The target was an H15 domain-containing protein from Mucorales: MAATRLSAGKIVKHLIAKNGPMTTQKLFEFVPTYPQQFVSKTHLKQKILKSLEGEGVLYKQVHRETAASKPNWQWQFRNAENVEKYKNAL

The starting binder was a nanobody: DVQLVESGGGLVQAGGSLRLSCAASGFTVSTSDLYWGRQAPGKGREWVSDIFGGGGITYYASSVKGRFTISRDNAKNTLYLQMNNLKPEDTALYYCVKETKLNEDIVLEVWGQGTQVTVSS

Predicted structure:
């Protein structure tokens, strides 16, 4: 039997396009929402995000709300054209 | 023609073990992106474990990590799932899936009929 489905990478790109830059922890909150694309938090972190980084689609950038706050690393698009491409992609 | 035939399911008591097999034809297991999925009665499909490409990188759902091991035998063109310390919640129809990336956003999946695993308490 055969069927097509949306890739896990598309879901991540949509979430970042819609919500703006996101931490890995924030993306983890969506793992239960997309059980057909995300096997686990580990799958999202080690396979999906790493692939998108390696392809040059996403990169991590440090973000601090104040100079004294702990840094957090947010995923965002390297190419801003992808925001419009994926904002309404689902 | 791509074909996948799952086998090795059965009835087992909690704490027991089973090894599932997925015999593949029409493509090469060693260079393909493959996964095991399962579907419990009245529930949606759940992704269990992946193995990717020639590098053989593996991933596991949190509910099975540490208990299940995905592997392949390239000489037999066969994918395996070793399931240890089975629990009643592992009861499901198990099936193997070949993924082919059609583009960056769309995946083609091909799968077999599945093999039933029933874990009694």
């Amino acid at each position: 039997m055969a069927a097509t489905r949306l890739s896990a990478g598309k879901i991540v790109k949509h979430l970042i396009a819609k919500n703006g830059p996101m931490t890995t922890q924030k993306l983890f909150e969506f793992v239960p929402t997309y059980p057909q694309q995300f096997v686990s938090k580990t799958h999202l972190k080690q396979k999906i995000l790493k692939s998108l980084e390696g392809e040059g689609v996403l990169y991590k950038q440090v973000h601090r709300e104040t100079a004294a706050s702990k840094p957090n690393w947010q995923w965002q698009f390297r190419n801003a054209e992808n925001v419009e491409k994926y904002k309404n992609a689902l | 023609d791509v074909q996948l035939v799952e086998s090795g399911g059965g009835l087992v008591q909690a704490g027991g073990s089973l090894r599932l097999s997925c015999a593949a034809s029409g493509f090469t297991v060693s260079t393909s992106d493959l996964y095991w999925g399962r579907q419990a009665p009245g529930k949606g499909r759940e992704w269990v474990s992946d193995i990717f490409g020639g590098g053989g990188i593996t991933y596991y759902a949190s509910s099975v990590k540490g208990r299940f091991t995905i592997s392949r035998d390239n000489a037999k063109n066969t994918l395996y799932l070793q399931m240890n310390n089975l629990k009643p919640e592992d009861t499901a129809l198990y099936y193997c899936v070949k993924e082919t990336k059609l583009n960056e956003d769309i995946v083609l999946e091909v799968w077999g009929q599945g093999t039933q695993v029933t874990v009694s308490s």

The site combined the target's N-terminal strand, Met1 to Leu6, with loop residues such as Ser7 and Val39 and helices bearing Lys10, Lys13, Lys47 and Tyr86. The binder's CDR3 ran alongside the strand, while CDR2 and part of the framework faced the stretch from Gln36 to Lys47. Residues are numbered sequentially along each chain, not by an antibody scheme. All structures and binding outcomes here were computed rather than measured.

Each design was built on the best one so far, called the reference, and compared with it.

With Ile106Val engineered into CDR3, the target was predicted to find the binder an essentially unchanged partner. Isoleucine rested against target Thr4, and valine, one carbon shorter, did the same, suggesting that the extra carbon added little. The starting binder remained the reference.

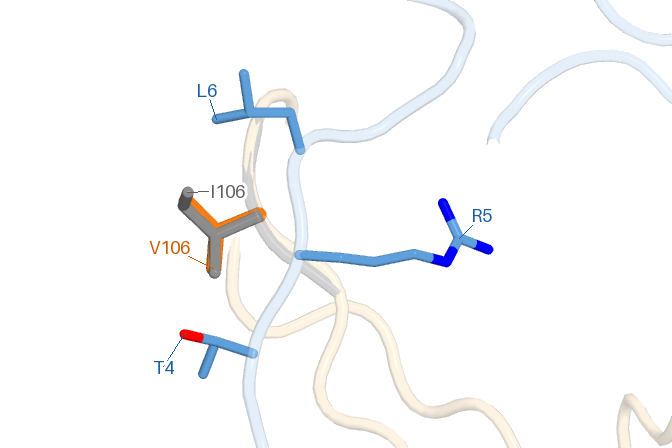
Ile106Val beside target Thr4, Arg5 and Leu6, with the old side chain in gray, the new one in orange and target residues in blue. In every panel, a dashed line is a polar contact in that particular model; the discussion ignores those that don't recur across predictions.

With Asp105Leu, also in CDR3, predicted binding fell far below the reference. The aspartate had formed a salt bridge with target Lys13, hydrogen-bonded to Tyr86 and lain against Lys10, while its backbone paired with that of Ser7. The leucine design could not be placed reliably on the target. A hydrocarbon side chain is probably a poor match for these charged and polar neighbors.

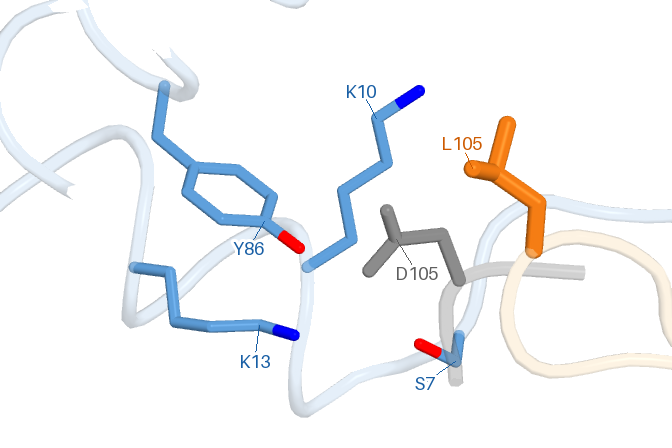
Asp105Leu laid onto the reference pose, with target Ser7, Lys10, Lys13 and Tyr86.

Taken alone, Leu102Asn was expected to make binding much weaker. This CDR3 leucine only grazed target Thr4, and asparagine found no stable contact, so the interface does not explain so large a drop. The leucine may have helped to shape the loop.

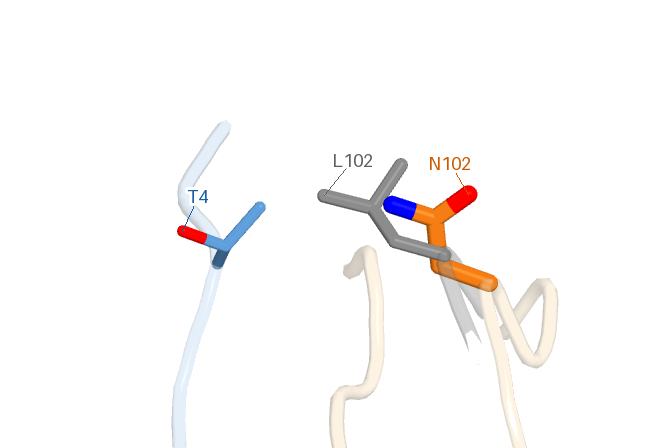
Leu102Asn near target Thr4.

Next to the reference, the Ile106Leu design was predicted to bind about equally well. Leucine leaned on target Leu6 where isoleucine had met Thr4, and binder Trp47 lost touch with target Gln37. Together with the valine result, this suggested some freedom in the shape of an aliphatic side chain here. Ile106 stayed.

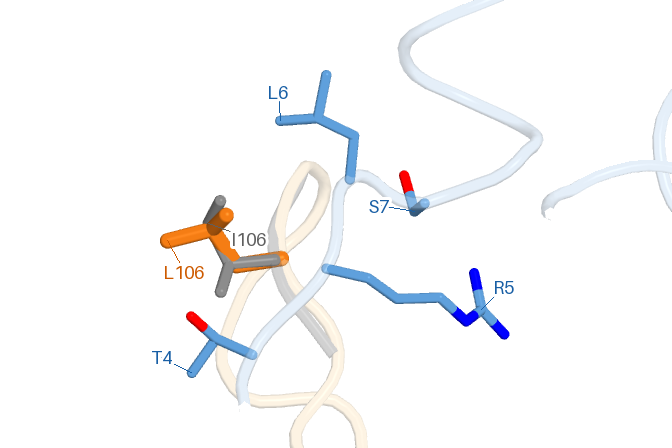
Ile106Leu alongside target Thr4, Arg5, Leu6 and Ser7.

Putting Asp105Ser into the binder gave the target a far looser predicted partner. Serine kept the backbone bond to target Ser7 and hydrogen-bonded to Lys10, but the links to Lys13 and Tyr86 were gone. The binder also shifted: its Trp47 left target Gln36 and Gln37 and met Gln46 and Lys47, and its Asp50 came against Lys47. These new contacts apparently could not replace what the carboxylate had supplied.

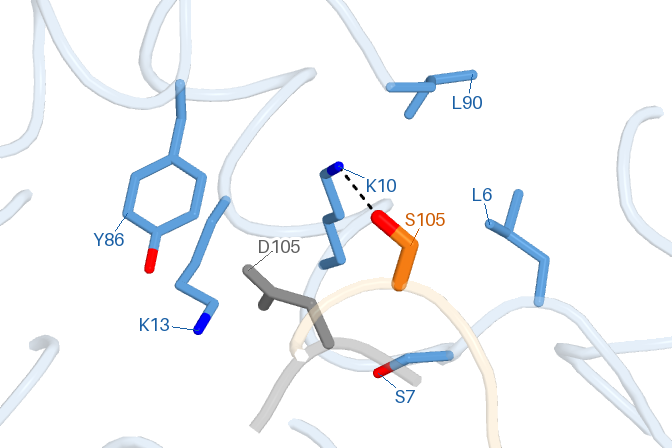
Asp105Ser among target Leu6, Ser7, Lys10, Lys13, Tyr86 and Leu90.

With Val107Trp, the design ranked far below the reference in computed binding. This CDR3 valine had paired its backbone with target Arg5 and nestled against Arg5 and Ser7. The tryptophan version gave no trustworthy bound structure. Compact, beta-branched valine suits an extended strand, and a large indole ring may have crowded the pairing.

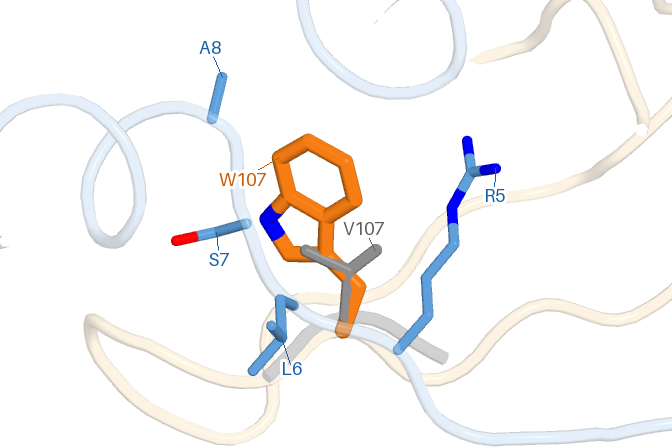
Val107Trp with target Arg5, Leu6, Ser7 and Ala8.

On its own, Glu109Asp in CDR3 was predicted to tighten binding. Like glutamate, aspartate made a backbone hydrogen bond with target Ala3, lay against Arg5 and formed a salt bridge with it. The shorter side chain may have held that charge pair in a better geometry. Framework Arg45 of the binder also no longer sat near target Arg5, but the same repulsion had disappeared with Ile106Val to no benefit. This design became the reference.

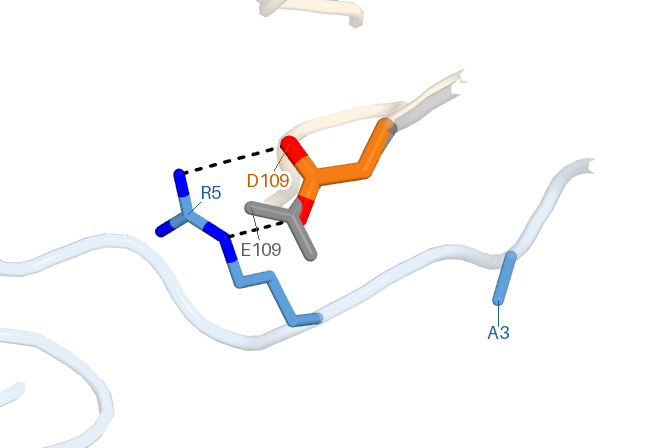
Glu109Asp beside target Ala3 and Arg5.

Compared with that new reference, the Glu104Pro design was expected to bind about as well. Proline preserved this CDR3 position's backbone hydrogen bond to target Ser7 but gave up the salt bridge to Lys85. Either that bridge was worth little, or a stiffer loop made up for it. The reference kept its glutamate.

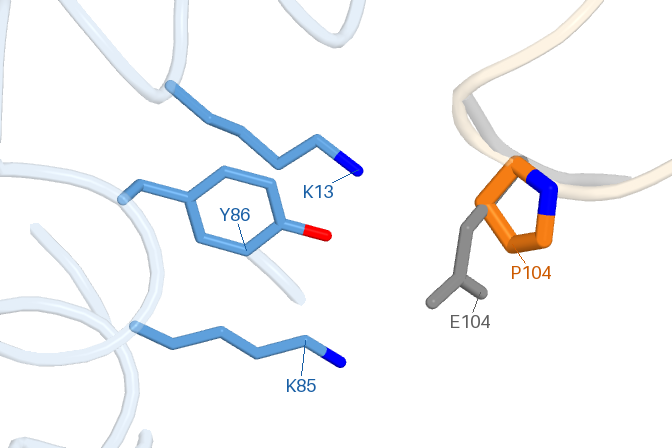
Glu104Pro near target Lys13, Lys85 and Tyr86.

Once Asp105Gln was introduced, the binder was modelled as a much looser partner, and its position on the target was uncertain. Glutamine can form hydrogen bonds, but it is longer than aspartate and uncharged, so it cannot make the salt bridge to target Lys13. Polarity alone seemed insufficient here.

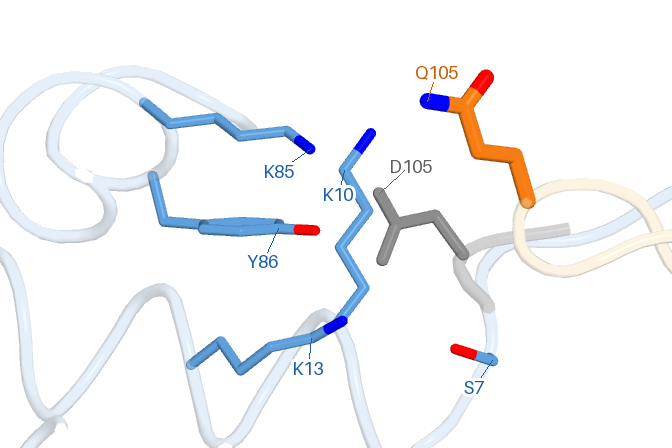
Asp105Gln overlaid on the reference pose, with target Ser7, Lys10, Lys13, Lys85 and Tyr86.

With Phe52Asp in CDR2, the binder rose above the reference in predicted affinity. Phenylalanine had lain against target Lys47, and aspartate kept that contact while adding a salt bridge. A small polar side chain probably suited the space beside the lysine better than a bulky ring did. The mutation was carried forward alongside Glu109Asp.

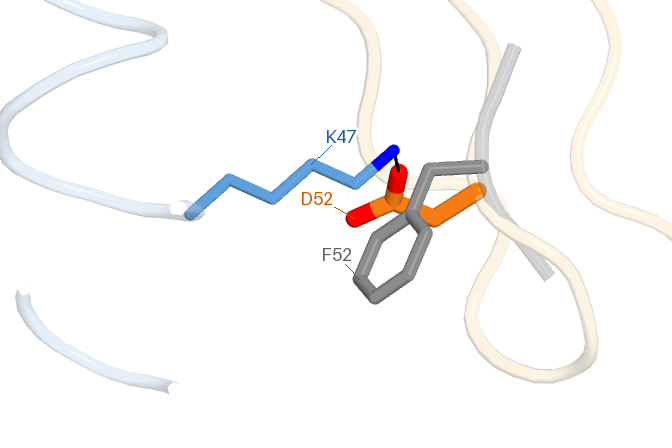
Phe52Asp beside target Lys47.

By itself, Asp105Glu was predicted to weaken binding greatly, and no dependable pose emerged. Glutamate retains the negative charge but carries it one carbon farther from the backbone. That suggested the position needed aspartate's exact reach to engage target Lys13 and Tyr86 while staying paired with Ser7.

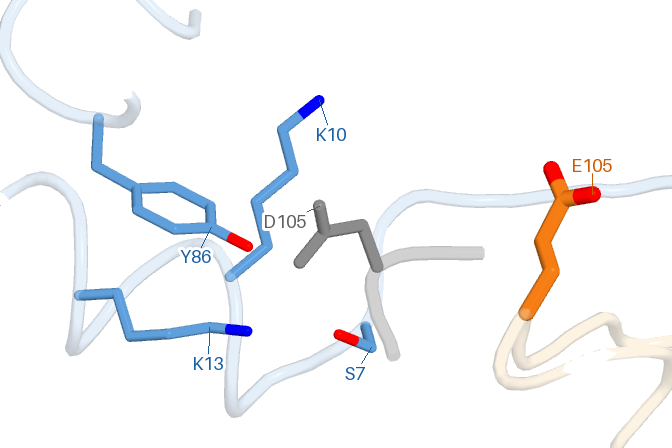
Asp105Glu placed on the reference pose, with target Ser7, Lys10, Lys13 and Tyr86.

Against the reference that now carried Phe52Asp+Glu109Asp, the Glu104Pro design was computed to bind better. Proline again kept the backbone bond to target Ser7. It lost glutamate's salt bridge to Lys85 and hydrogen bond to Tyr86, and binder Asp109 stopped packing against target Arg5, though their salt bridge remained. These losses do not explain a gain. Proline may have steadied the loop, but its earlier neutral result suggests that any benefit depended on the rest of the binder. This design became the reference.

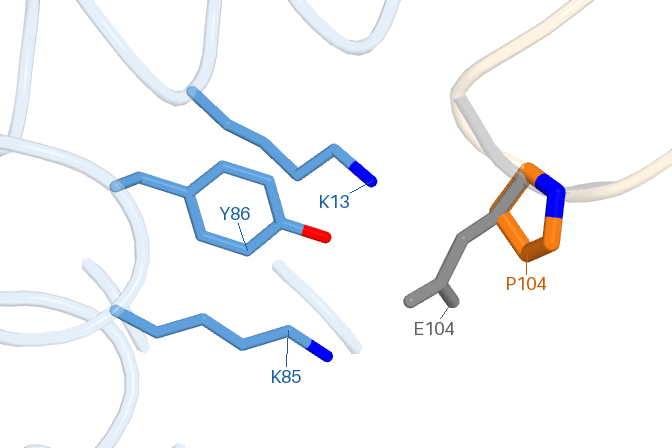
Glu104Pro with target Lys13, Lys85 and Tyr86.

With Asp52Thr built in, the target was expected to find the binder much the same partner. Threonine still touched target Lys47 but could not form a salt bridge. The earlier gain at this position may therefore have owed more to replacing the ring with something small and polar than to adding a charge. Asp52 was retained.

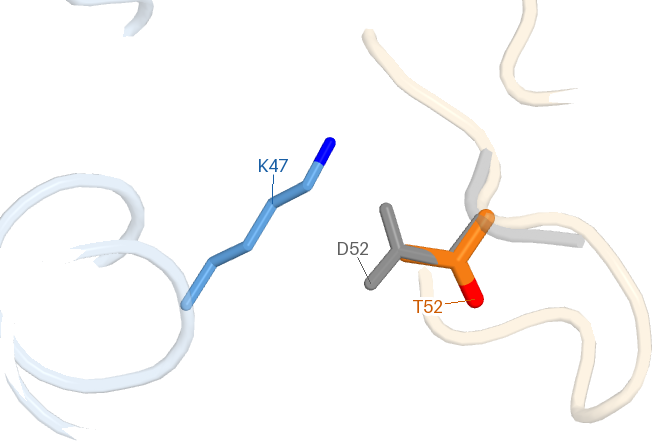
Asp52Thr next to target Lys47.

With Asp52Trp, the design landed far below the reference in predicted binding. Tryptophan contacted target Lys47 without the salt bridge. Binder Asp109 regained its packing against target Arg5, but binder Tyr35 and Leu108 lost their contacts with target Val39 and Ala3, respectively. Since threonine had managed without a charge, bulk was the likelier problem, perhaps disturbing the fit elsewhere.

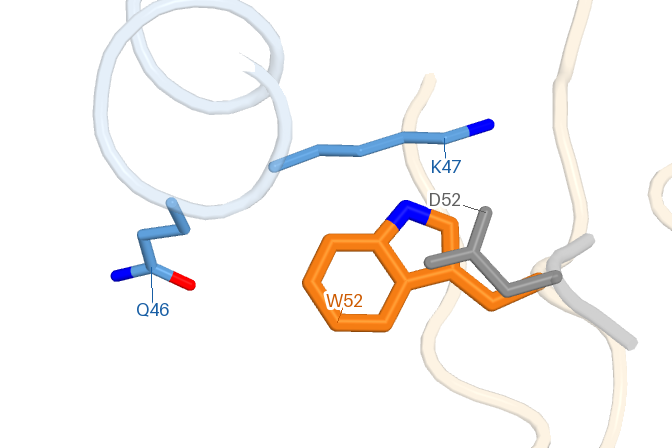
Asp52Trp beside target Gln46 and Lys47.

Taken alone, the Asp105Thr design was predicted to hold the target far less tightly than the reference did. Threonine maintained the backbone pairing with target Ser7 and the contact with Lys10, but engaged neither Lys13 nor Tyr86. As with serine, a short side chain with a hydroxyl appeared to be no substitute for the carboxylate.

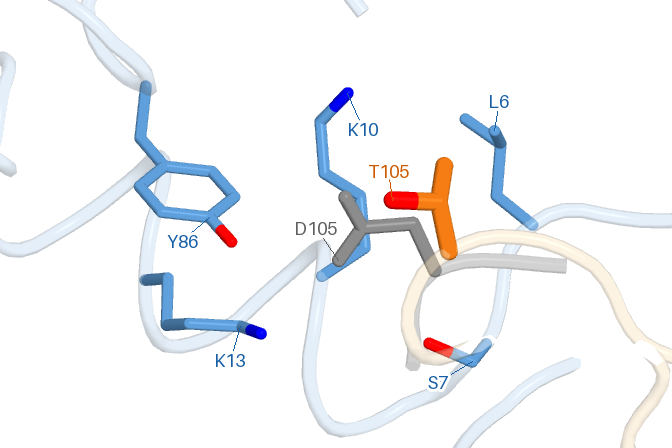
Asp105Thr among target Leu6, Ser7, Lys10, Lys13 and Tyr86.

Next to the reference, the Tyr35Phe design had about the same predicted affinity. Either ring at this CDR1 position sat against target Val39, so the tyrosine hydroxyl seemed to contribute little. The reference was unchanged.

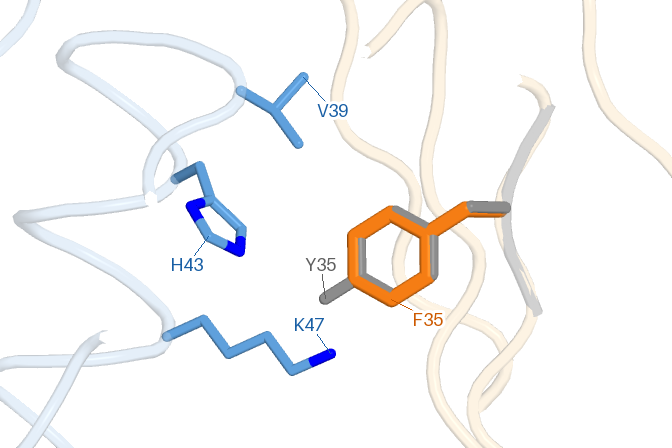
Tyr35Phe with target Val39, His43 and Lys47.

The best design overall carried Phe52Asp+Glu104Pro+Glu109Asp and was predicted to bind far better than the starting nanobody: DVQLVESGGGLVQAGGSLRLSCAASGFTVSTSDLYWGRQAPGKGREWVSDIDGGGGITYYASSVKGRFTISRDNAKNTLYLQMNNLKPEDTALYYCVKETKLNPDIVLDVWGQGTQVTVSS

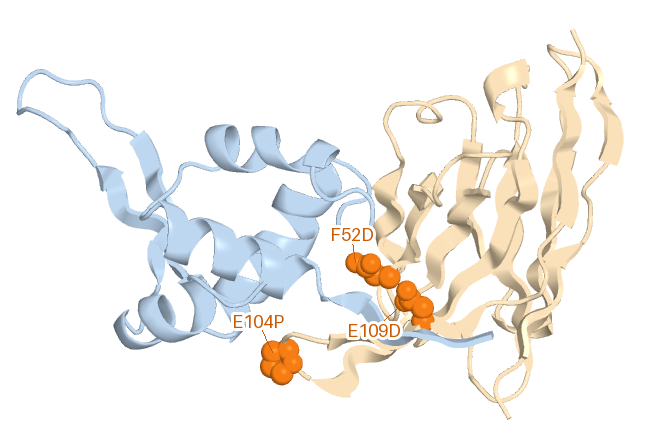
The final complex, with the target in pale blue, the binder in pale orange and the side chains changed by Phe52Asp+Glu104Pro+Glu109Asp as orange spheres.

For this target, the predictions favored a binder that pairs its backbone with the N-terminal stretch and places acidic side chains beside the surrounding positive charges. Binder Asp105, Val107, Asp109 and Trp111 supplied the pairing. Its Glu99 and Asp109 met target Arg5, its Asp50 and Asp52 met Lys47, and its Lys101 bridged to Glu55. The aromatic binder residues Tyr35, Trp47 and Tyr59 covered the target surface from Gln36 to Lys47.

The clearest preference was for aspartate at binder position 105, where even glutamate was predicted to be very costly. The predictions also favored keeping Leu102 and a compact valine at 107, using the shorter acid at 109, and placing a small polar residue, aspartate or threonine, at 52. Proline at 104 helped once Asp52 was present. Position 106 accepted isoleucine, valine or leucine, and position 35 either tyrosine or phenylalanine. The changes to avoid, on this computed evidence, were replacing Asp105, putting asparagine at 102, and introducing tryptophan at 52 or 107.